# Designing a nanobody against a nucleotidyltransferase domain

The surface this nanobody covers combines β-strands, neighboring helices and loops, with exposed hydrophobic side chains lying near acidic ones. It belongs to a nucleotidyltransferase domain-containing protein from Planctomycetota. Every structure and binding effect described here is computed, not measured.

Target sequence: MVSFDKSVLNKCKAAVKEIVPEAEIYLFGSRARGEAQEFSDYDILIIVDQNADLKLSEKILDQIYPIELETEAMISFVVQNRKEWESPLSRAMPFHKNIKREGIRI

Starting nanobody: EVKLVESGGGLVQPGGSLRLSCAASGSIFRMFYMGWYRQTPGKQRDLVADISIHGSTDYGDSVKGRFTISRDNTKNTVYLQMNSLKPEDTAVYYCYGLSRVGPYYWGQGTQVTVSS

In silico complex, binder last:
């Protein structure tokens, strides 16, 4: 099993914070659980206080893509608005429970 | 615009099987999570099954061992194989998906009725 590379995470954090300085960011998935294979994705949750729409997602993707090229890491992300993330519906979903159980704040 | 299109519901006898499918269209990205909730009238939705983009699954306790969720990432489609169906499985089954952005997407629902 391979661990996660903190350098990749720090680059992701810096890139996201350049667009959304107040973003709350978590690593999740197999790398957060310590179950990652060599080519496993870095799965990143990005919680924001603004509307989480396609335009914001495209800006974030533009900053993440160069990191993938530089590091040869596969990076996937999900952007969620904080009010919706904390809603009763979202808190009941398996994804939210998984983040609460195994997510690593970066 | 993202749409979730469900199919495969219907009427089946106890002990029978059904296979539900749900395809996401209008998305340029694969869904991170796809899954199924069900609702009996007057109750909140209960988790049936959920599967991540990486194949990790979660099941509701009442369906574990009888239902199998799977997905085809190239088609952005999730499947639910339902075996050994019981009258208590009668419900509207809603497909849901979580993509890179936005809230969860929900299908319109498909009725599953298990009755003699």
């Amino acid at each position: 099993m391979v661990s996660f590379d903190k350098s990749v995470l720090n680059k992701c954090k810096a890139a996201v914070k350049e667009i959304v300085p107040e973003a709350e960011i978590y690593l999740f998935g197999s790398r957060a659980r310590g179950e990652a294979q060599e080519f496993s994705d870095y799965d990143i949750l990005i919680i924001v206080d603004q509307n989480a729409d396609l335009k914001l997602s495209e800006k974030i993707l533009d900053q993440i893509y160069p990191i993938e090229l530089e590091t040869e890491a596969m990076i996937s992300f999900v952007v969620q608005n904080r009010k919706e993330w904390e809603s009763p519906l979202s808190r009941a979903m398996p994804f939210h429970k998984n983040i609460k159980r195994e997510g690593i704040r970066i | 615009e993202v749409k979730l299109v469900e199919s495969g519901g219907g009427l089946v006898q106890p002990g029978g099987s059904l296979r539900l499918s749900c395809a996401a269209s209008g998305s340029i990205f694969r869904m991170f999570y796809m899954g199924w909730y069900r609702q009996t009238p007057g109750k909140q939705r209960d988790l049936v099954a959920d599967i991540s983009i990486h194949g990790s699954t979660d099941y509701g306790d009442s369906v574990k061992g009888r239902f199998t969720i799977s997905r085809d990432n190239t088609k952005n489609t999730v499947y639910l194989q339902m075996n050994s169906l019981k009258p208590e499985d009668t419900a509207v089954y809603y497909c849901y998906g979580l993509s890179r952005v936005g809230p969860y997407y929900w299908g319109q629902g498909t009725q599953v009725t298990v009755s003699s």

Residues are numbered sequentially along each chain, not by an antibody scheme. At the start, the nanobody's framework and its binding loops (CDR1, CDR2 and CDR3) together cover target Met93, Pro94 and Phe95. CDR1 and CDR3 also meet the target strand from Ser76 to Gln80, while CDR2 reaches target Asp41 and Asp43. Each trial edits the current lead, meaning the best design so far, and is compared with it.

## 1. Leucine 98 to phenylalanine

Changing leucine 98 to phenylalanine in CDR3 is computed to be unfavorable. The leucine rests against target Phe95, whereas the variant cannot be placed reliably on the target. An aromatic partner may seem natural for Phe95, but the larger, rigid ring probably does not fit.

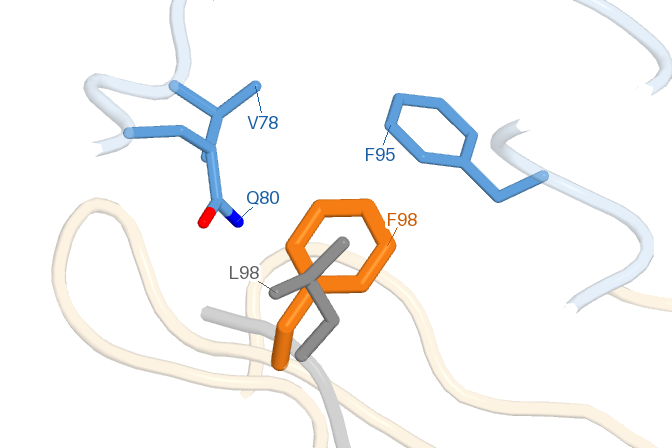
Binder leucine 98 (old side chain, gray) to phenylalanine (new, orange), with target Val78, Gln80 and Phe95 in blue. Only one of the repeated predictions is pictured each time, with dashes for its possible hydrogen bonds; some don't hold up in repeat predictions, and the text doesn't count them.

## 2. Aspartate 58 to asparagine, leucine 98 to glycine

With aspartate 58 to asparagine in CDR2 and leucine 98 to glycine in CDR3, predicted affinity is much lower. No dependable binding mode emerges. Binder Asp58 only grazes target Pro94, so removing the side chain that meets target Phase95 is the likelier cause, although the edits are not tested separately.

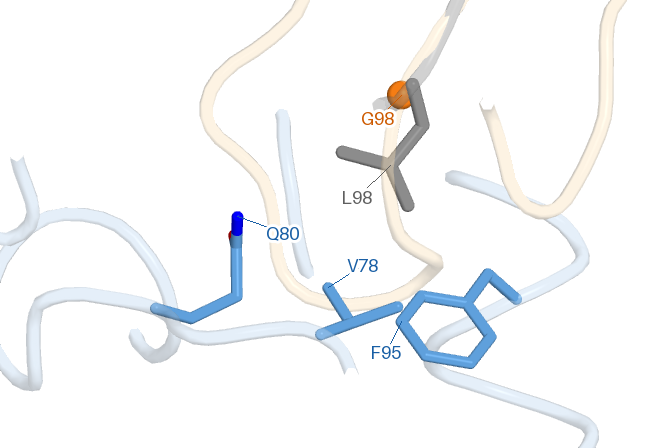
Leucine 98 to glycine, overlaid on the current lead's pose, with target Val78, Gln80 and Phe95.

## 3. Aspartate 50 to asparagine

Editing aspartate 50 to asparagine in CDR2 leaves predicted affinity essentially unchanged. Both side chains lie against target Pro94, suggesting that this contact does not need the negative charge. The current lead keeps its aspartate.

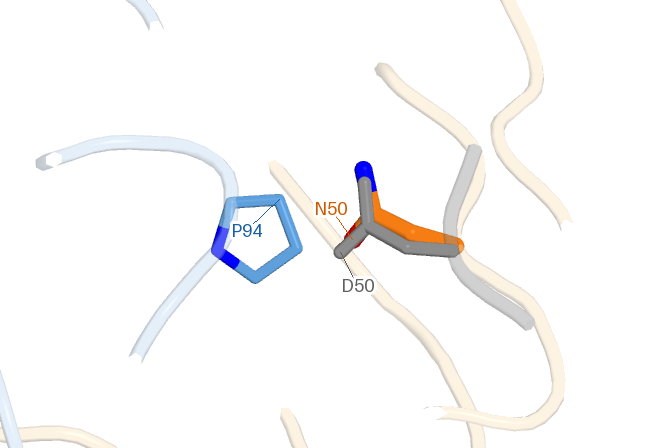
Aspartate 50 to asparagine, beside target Pro94.

## 4. Leucine 98 to tyrosine

The CDR3 edit leucine 98 to tyrosine is computed to be strongly unfavorable. As with phenylalanine, the complex becomes uncertain. The ring may crowd target Phe95, and its hydroxyl would be costly to bury without a hydrogen-bond partner.

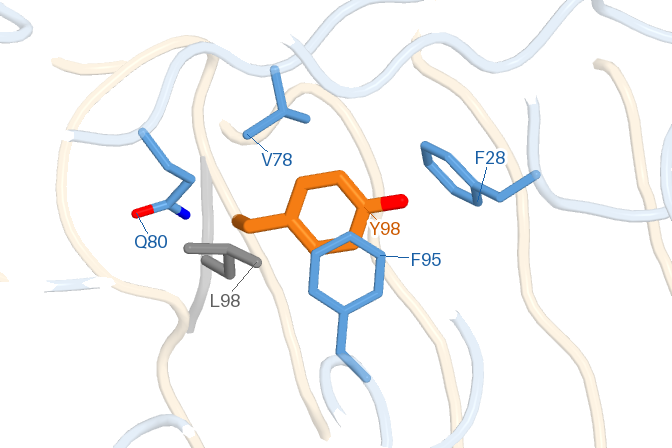
Leucine 98 to tyrosine, with target Phe28, Val78, Gln80 and Phe95.

## 5. Phenylalanine 32 to lysine, tyrosine 96 to lysine

Combining phenylalanine 32 to lysine in CDR1 with tyrosine 96 to lysine in CDR3 gives far lower predicted affinity. Binder Phe32 sits among target Phe28, Ser76, Phe77 and Val78, and binder Tyr96 covers target Met93. The variant has no trustworthy placement. Putting charges against these largely nonpolar patches is probably expensive, but either edit could be responsible.

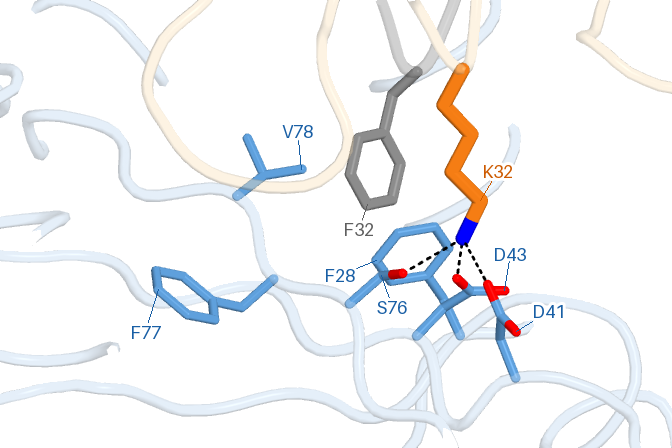
Phenylalanine 32 to lysine, with target Phe28, Asp41, Asp43, Ser76, Phe77 and Val78.

## 6. Arginine 100 to valine, tyrosine 104 to glutamate

Together, arginine 100 to valine and tyrosine 104 to glutamate in CDR3 are computed to be very unfavorable. Binder Arg100 lies along target Phe77 and shares a backbone hydrogen bond with target Val79, while binder Tyr104 contacts target Met93. The new complex is too uncertain to read. Valine may be too short and glutamate too polar for these roles, though their effects cannot be separated.

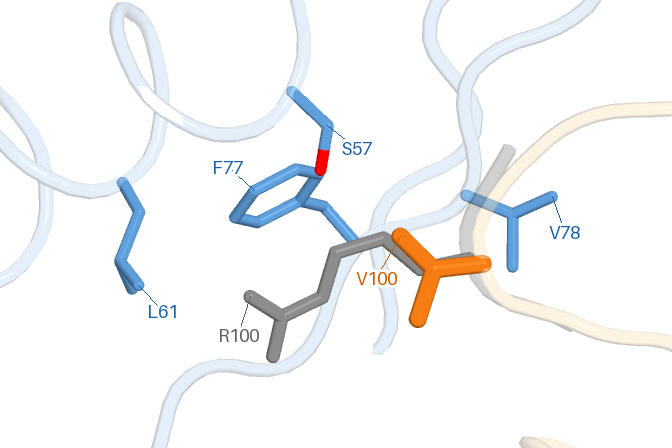
Arginine 100 to valine, with target Ser57, Leu61, Phe77 and Val78.

## 7. Leucine 98 to asparagine

After the CDR3 edit leucine 98 to asparagine, predicted affinity is lower. The new side chain meets target Val78 instead of Phe95, and the nanobody shifts. Binder Tyr33 leaves target Phe95 for Ser76 and Val78, and binder Ser52 gains a hydrogen bond to target Asp41. Meanwhile, binder Phe32 loses target Val78, and binder Tyr37 loses target Met93. Asparagine is near leucine in size, so its polarity may be what unsettles the hydrophobic patch.

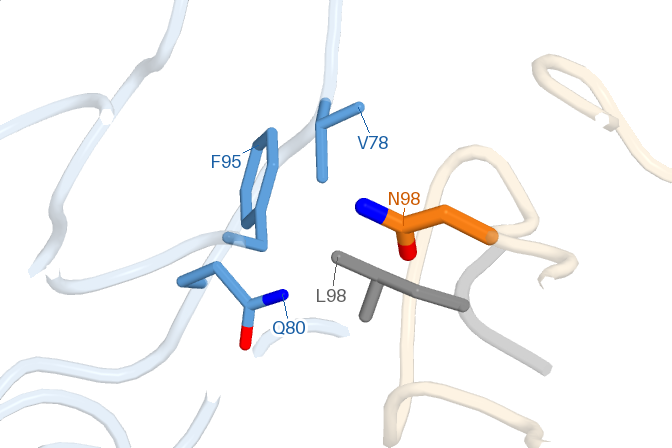
Leucine 98 to asparagine, with target Val78, Gln80 and Phe95.

## 8. Tyrosine 104 to valine

Changing tyrosine 104 to valine in CDR3 makes predicted affinity much lower. The tyrosine leans on target Met93, and without it no convincing complex forms. Aromatic rings interact well with methionine sulfur, and valine, although hydrophobic, probably lacks the reach and surface to substitute.

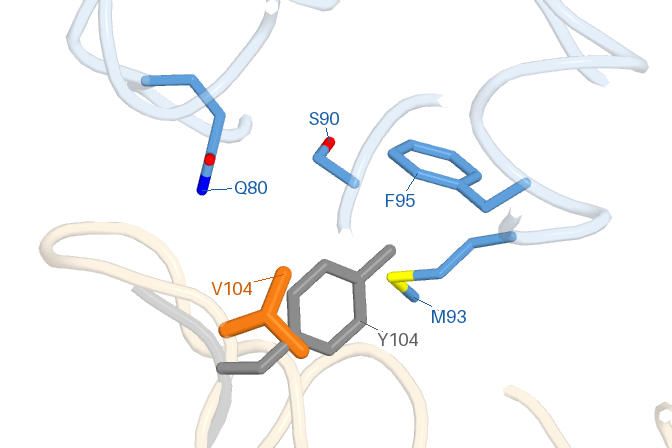
Tyrosine 104 to valine, with target Gln80, Ser90, Met93 and Phe95.

## 9. Tyrosine 33 to phenylalanine

The CDR1 edit tyrosine 33 to phenylalanine is computed to be favorable, and the variant becomes the current lead. Both rings contact target Phe95, so the contacts alone do not explain the gain. Removing the hydroxyl plausibly preserves aromatic packing while easing the cost of shedding water.

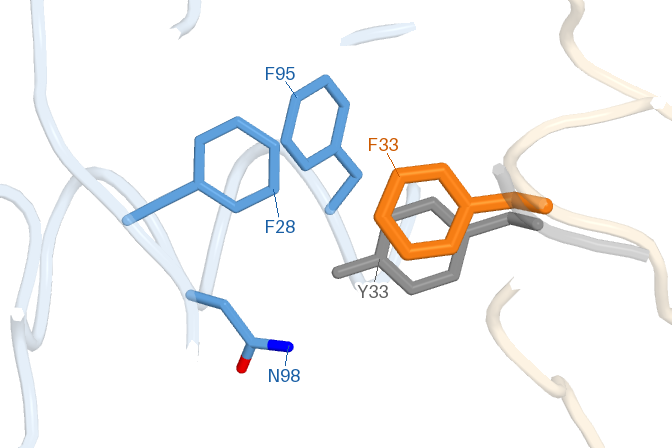
Tyrosine 33 to phenylalanine, with target Phe28, Phe95 and Asn98.

## 10. Valine 101 to tyrosine

With valine 101 to tyrosine in CDR3, predicted affinity is higher, and the edit joins Phe33 in the current lead. Just before this edit, the valine touches target Asp53, Leu54, Ser57 and Val79. Tyrosine trades Val79 for target Ala52 and keeps the rest. Its broad, uncharged ring may better cover this partly polar spot, where a target loop enters a helix.

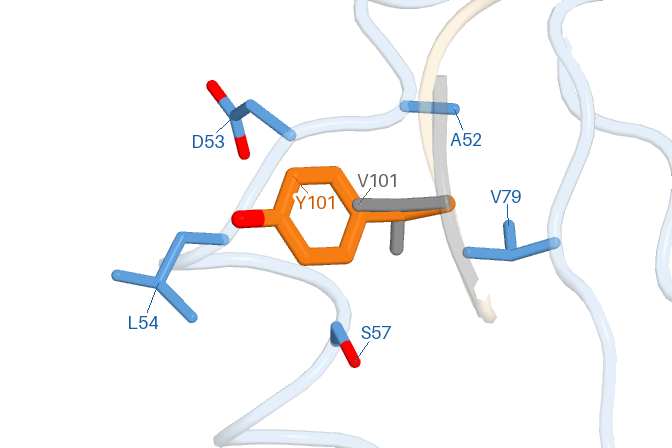
Valine 101 to tyrosine, with target Ala52, Asp53, Leu54, Ser57 and Val79.

## 11. Proline 103 to threonine

Editing proline 103 to threonine in CDR3 is computed to be strongly unfavorable. Neither residue holds a consistent contact with the target, yet the interface changes elsewhere. Binder Phe32 gains target Ser76 and Phe77, and binder Phe33 gains target Phe28. Binder Asp50 and Tyr101 lose target Pro94 and Ala52 respectively, and the hydrogen bond from binder His54 to target Asp43 disappears. Proline restricts the backbone, so in this sequence it may help set the loop's shape.

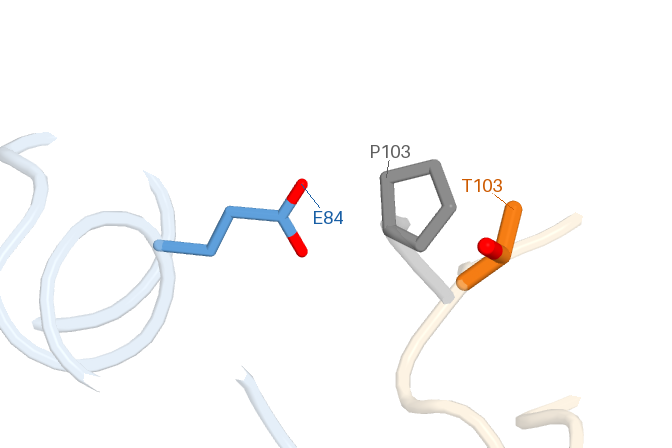
Proline 103 to threonine, with target Glu84.

## 12. Phenylalanine 33 to leucine, serine 99 to asparagine

Pairing phenylalanine 33 to leucine in CDR1 with serine 99 to asparagine in CDR3 gives lower predicted affinity. Leucine only brushes target Phe95, while binder position 99 stays at the fringe of target Val78. Binder His54 gains a hydrogen bond to target Asp41, and binder Asp50 loses target Pro94. Loss of the aromatic contact is a reasonable explanation, but it is not isolated.

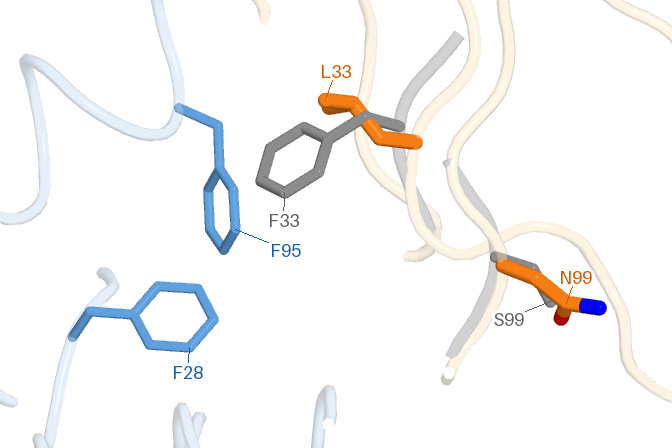
Phenylalanine 33 to leucine and serine 99 to asparagine, with target Phe28 and Phe95.

## 13. Tyrosine 101 to lysine

For tyrosine 101 to lysine in CDR3, predicted affinity is far lower. The ring spans target Ala52, Asp53, Leu54 and Ser57, whereas the lysine variant finds no reliable orientation. Target Asp53 might seem to invite a positive charge, but a thin, flexible chain apparently cannot replace the ring's packing.

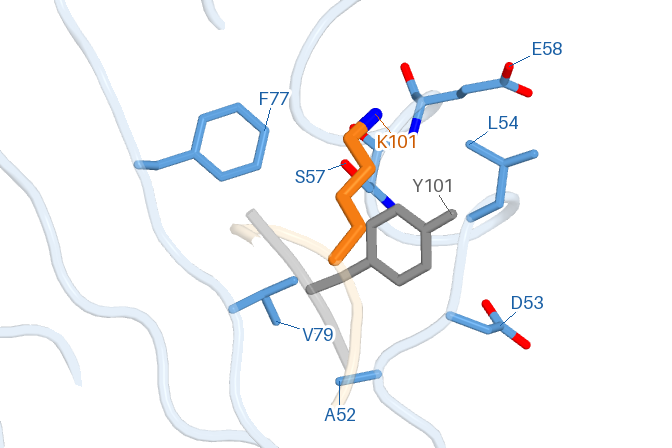
Tyrosine 101 to lysine, overlaid on the current lead's pose, with target residues including Ala52, Asp53, Leu54 and Ser57.

## 14. Leucine 98 to isoleucine

The CDR3 edit leucine 98 to isoleucine is computed to be very unfavorable. Isoleucine keeps target Phe95 and adds Val78, and binder Phe32, Phe33 and Tyr37 gain target Ser76, Phe28 and Pro94 respectively. However, binder Asp50 leaves target Pro94, and binder Asp58 loses a hydrogen bond that the current lead makes to target Asn98. Branching nearer the backbone may distort the fit, which extra contacts need not repair.

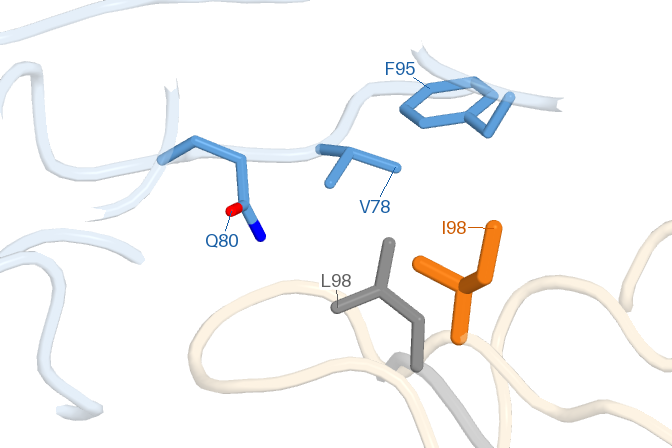
Leucine 98 to isoleucine, with target Val78, Gln80 and Phe95.

## 15. Histidine 54 to serine, proline 103 to asparagine

When histidine 54 to serine in CDR2 accompanies proline 103 to asparagine in CDR3, predicted affinity is much lower. Serine still touches target Asp41 but lacks histidine's hydrogen bond to target Asp43, and binder Asn103 finds no lasting partner. Binder Phe32 gains target Ser76 and Phe77, and binder Tyr37 gains target Pro94, while binder Asp50, Asp58 and Tyr101 lose target Pro94, Asn98 and Ala52 respectively. The pattern resembles trial 11, so the missing proline may matter as much as the shorter serine.

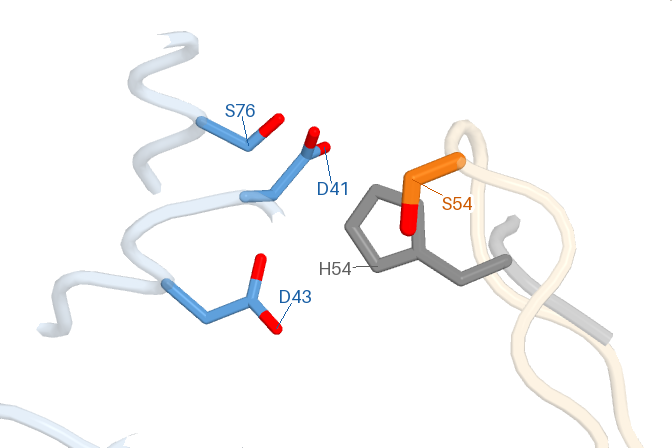
Histidine 54 to serine, with target Asp41, Asp43 and Ser76.

## 16. Tyrosine 101 to arginine

Changing tyrosine 101 to arginine in CDR3 is computed to be highly unfavorable. The ring's contacts around target Asp53 and Leu54 give way to a poorly defined complex. Together with the lysine result, this suggests that the site is ill suited to long, positively charged side chains.

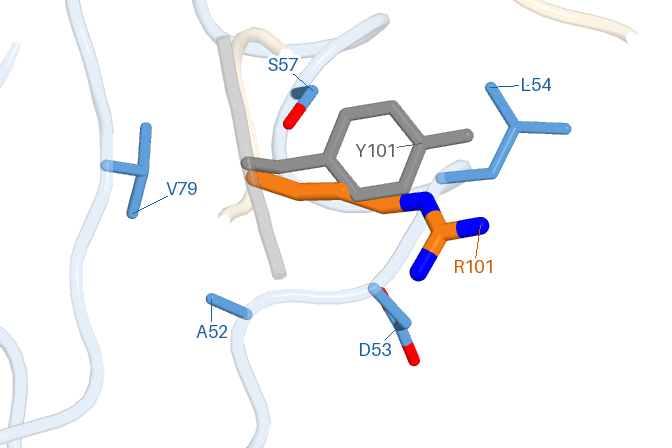
Tyrosine 101 to arginine, with target Ala52, Asp53, Leu54, Ser57 and Val79.

## 17. Arginine 100 to glutamine

With arginine 100 to glutamine in CDR3, predicted affinity is lower. The backbone hydrogen bond with target Val79 survives, but packing against target Phe77 is replaced by a hydrogen bond to that residue's backbone. Arginine's long side chain apparently contributes more than the new polar contact does.

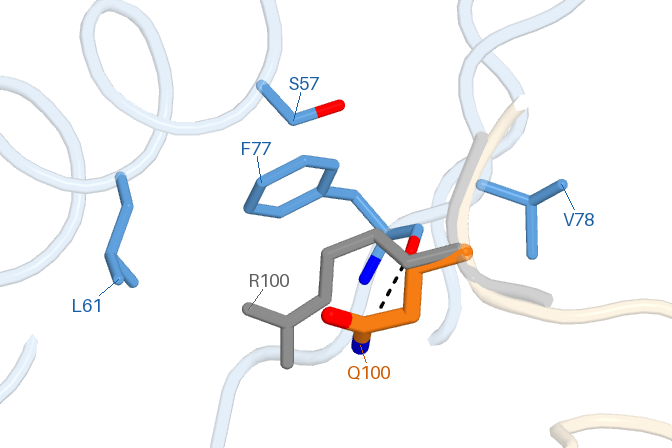
Arginine 100 to glutamine, with target Ser57, Leu61, Phe77 and Val78.

## 18. Serine 99 to arginine, proline 103 to threonine

The CDR3 pair serine 99 to arginine and proline 103 to threonine is computed to be favorable, and both edits are kept. Binder Thr103 now rests against target Glu84. Binder Arg99, like the serine, only skims target Val78, and binder Tyr101 loses target Ala52.

Threonine alone is computed to be strongly unfavorable on the same lead in trial 11, so arginine makes the difference in that context. Its contacts do not show why, though it may alter the loop's shape or electrostatics. Arginine without the threonine remains untested.

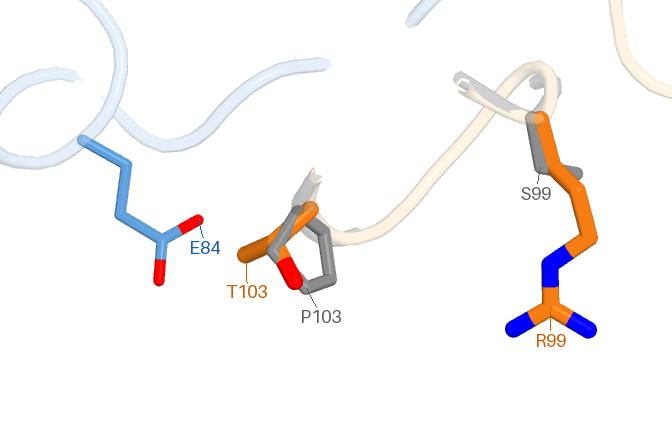
Proline 103 to threonine and serine 99 to arginine, with target Glu84.

## What the target wants from a binder

The best design overall comes from trial 18, with predicted affinity far higher than at the start. It carries tyrosine 33 to phenylalanine, serine 99 to arginine, valine 101 to tyrosine and proline 103 to threonine.

Final nanobody: EVKLVESGGGLVQPGGSLRLSCAASGSIFRMFFMGWYRQTPGKQRDLVADISIHGSTDYGDSVKGRFTISRDNTKNTVYLQMNSLKPEDTAVYYCYGLRRYGTYYWGQGTQVTVSS

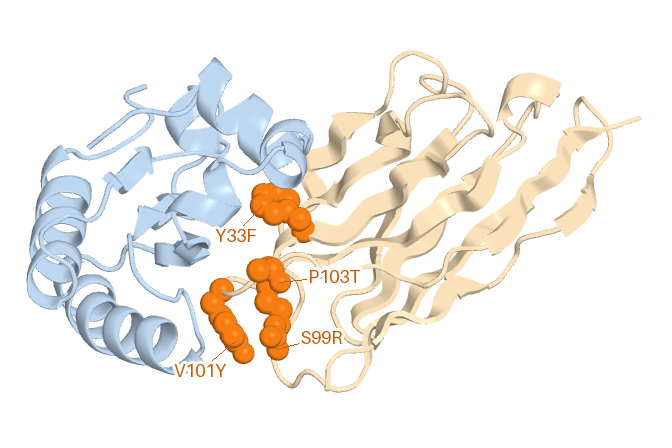
The final complex, with the target in pale blue, the binder in pale orange and side chains that differ from the start as orange spheres.

The predictions favor a closely fitted hydrophobic cover for the target's Met93 to Phe95 patch: binder Phe33 and Leu98 against Phe95, and the ring of binder Tyr104 against Met93. Binder Tyr37, Tyr96 and Trp106 also surround that methionine, and binder Leu47, Asp50 and Asp58 meet target Pro94. Binder Phe32 extends the nonpolar cover to target Phe28 and Val78.

Along the target's strand and nearby helix, the predictions favor a long arginine at binder position 100 and an uncharged aromatic at 101. The modelled interface also retains backbone hydrogen bonds from binder Arg100 and Gly102, plus hydrogen bonds from binder His54 and Asp58 to target Asp43 and Asn98 respectively.

In the binder, the predictions argue against charges in place of interface aromatics, a small side chain at 104, and every tested replacement of Leu98, even its isomer. They favor keeping proline at 103 unless threonine arrives together with arginine at 99.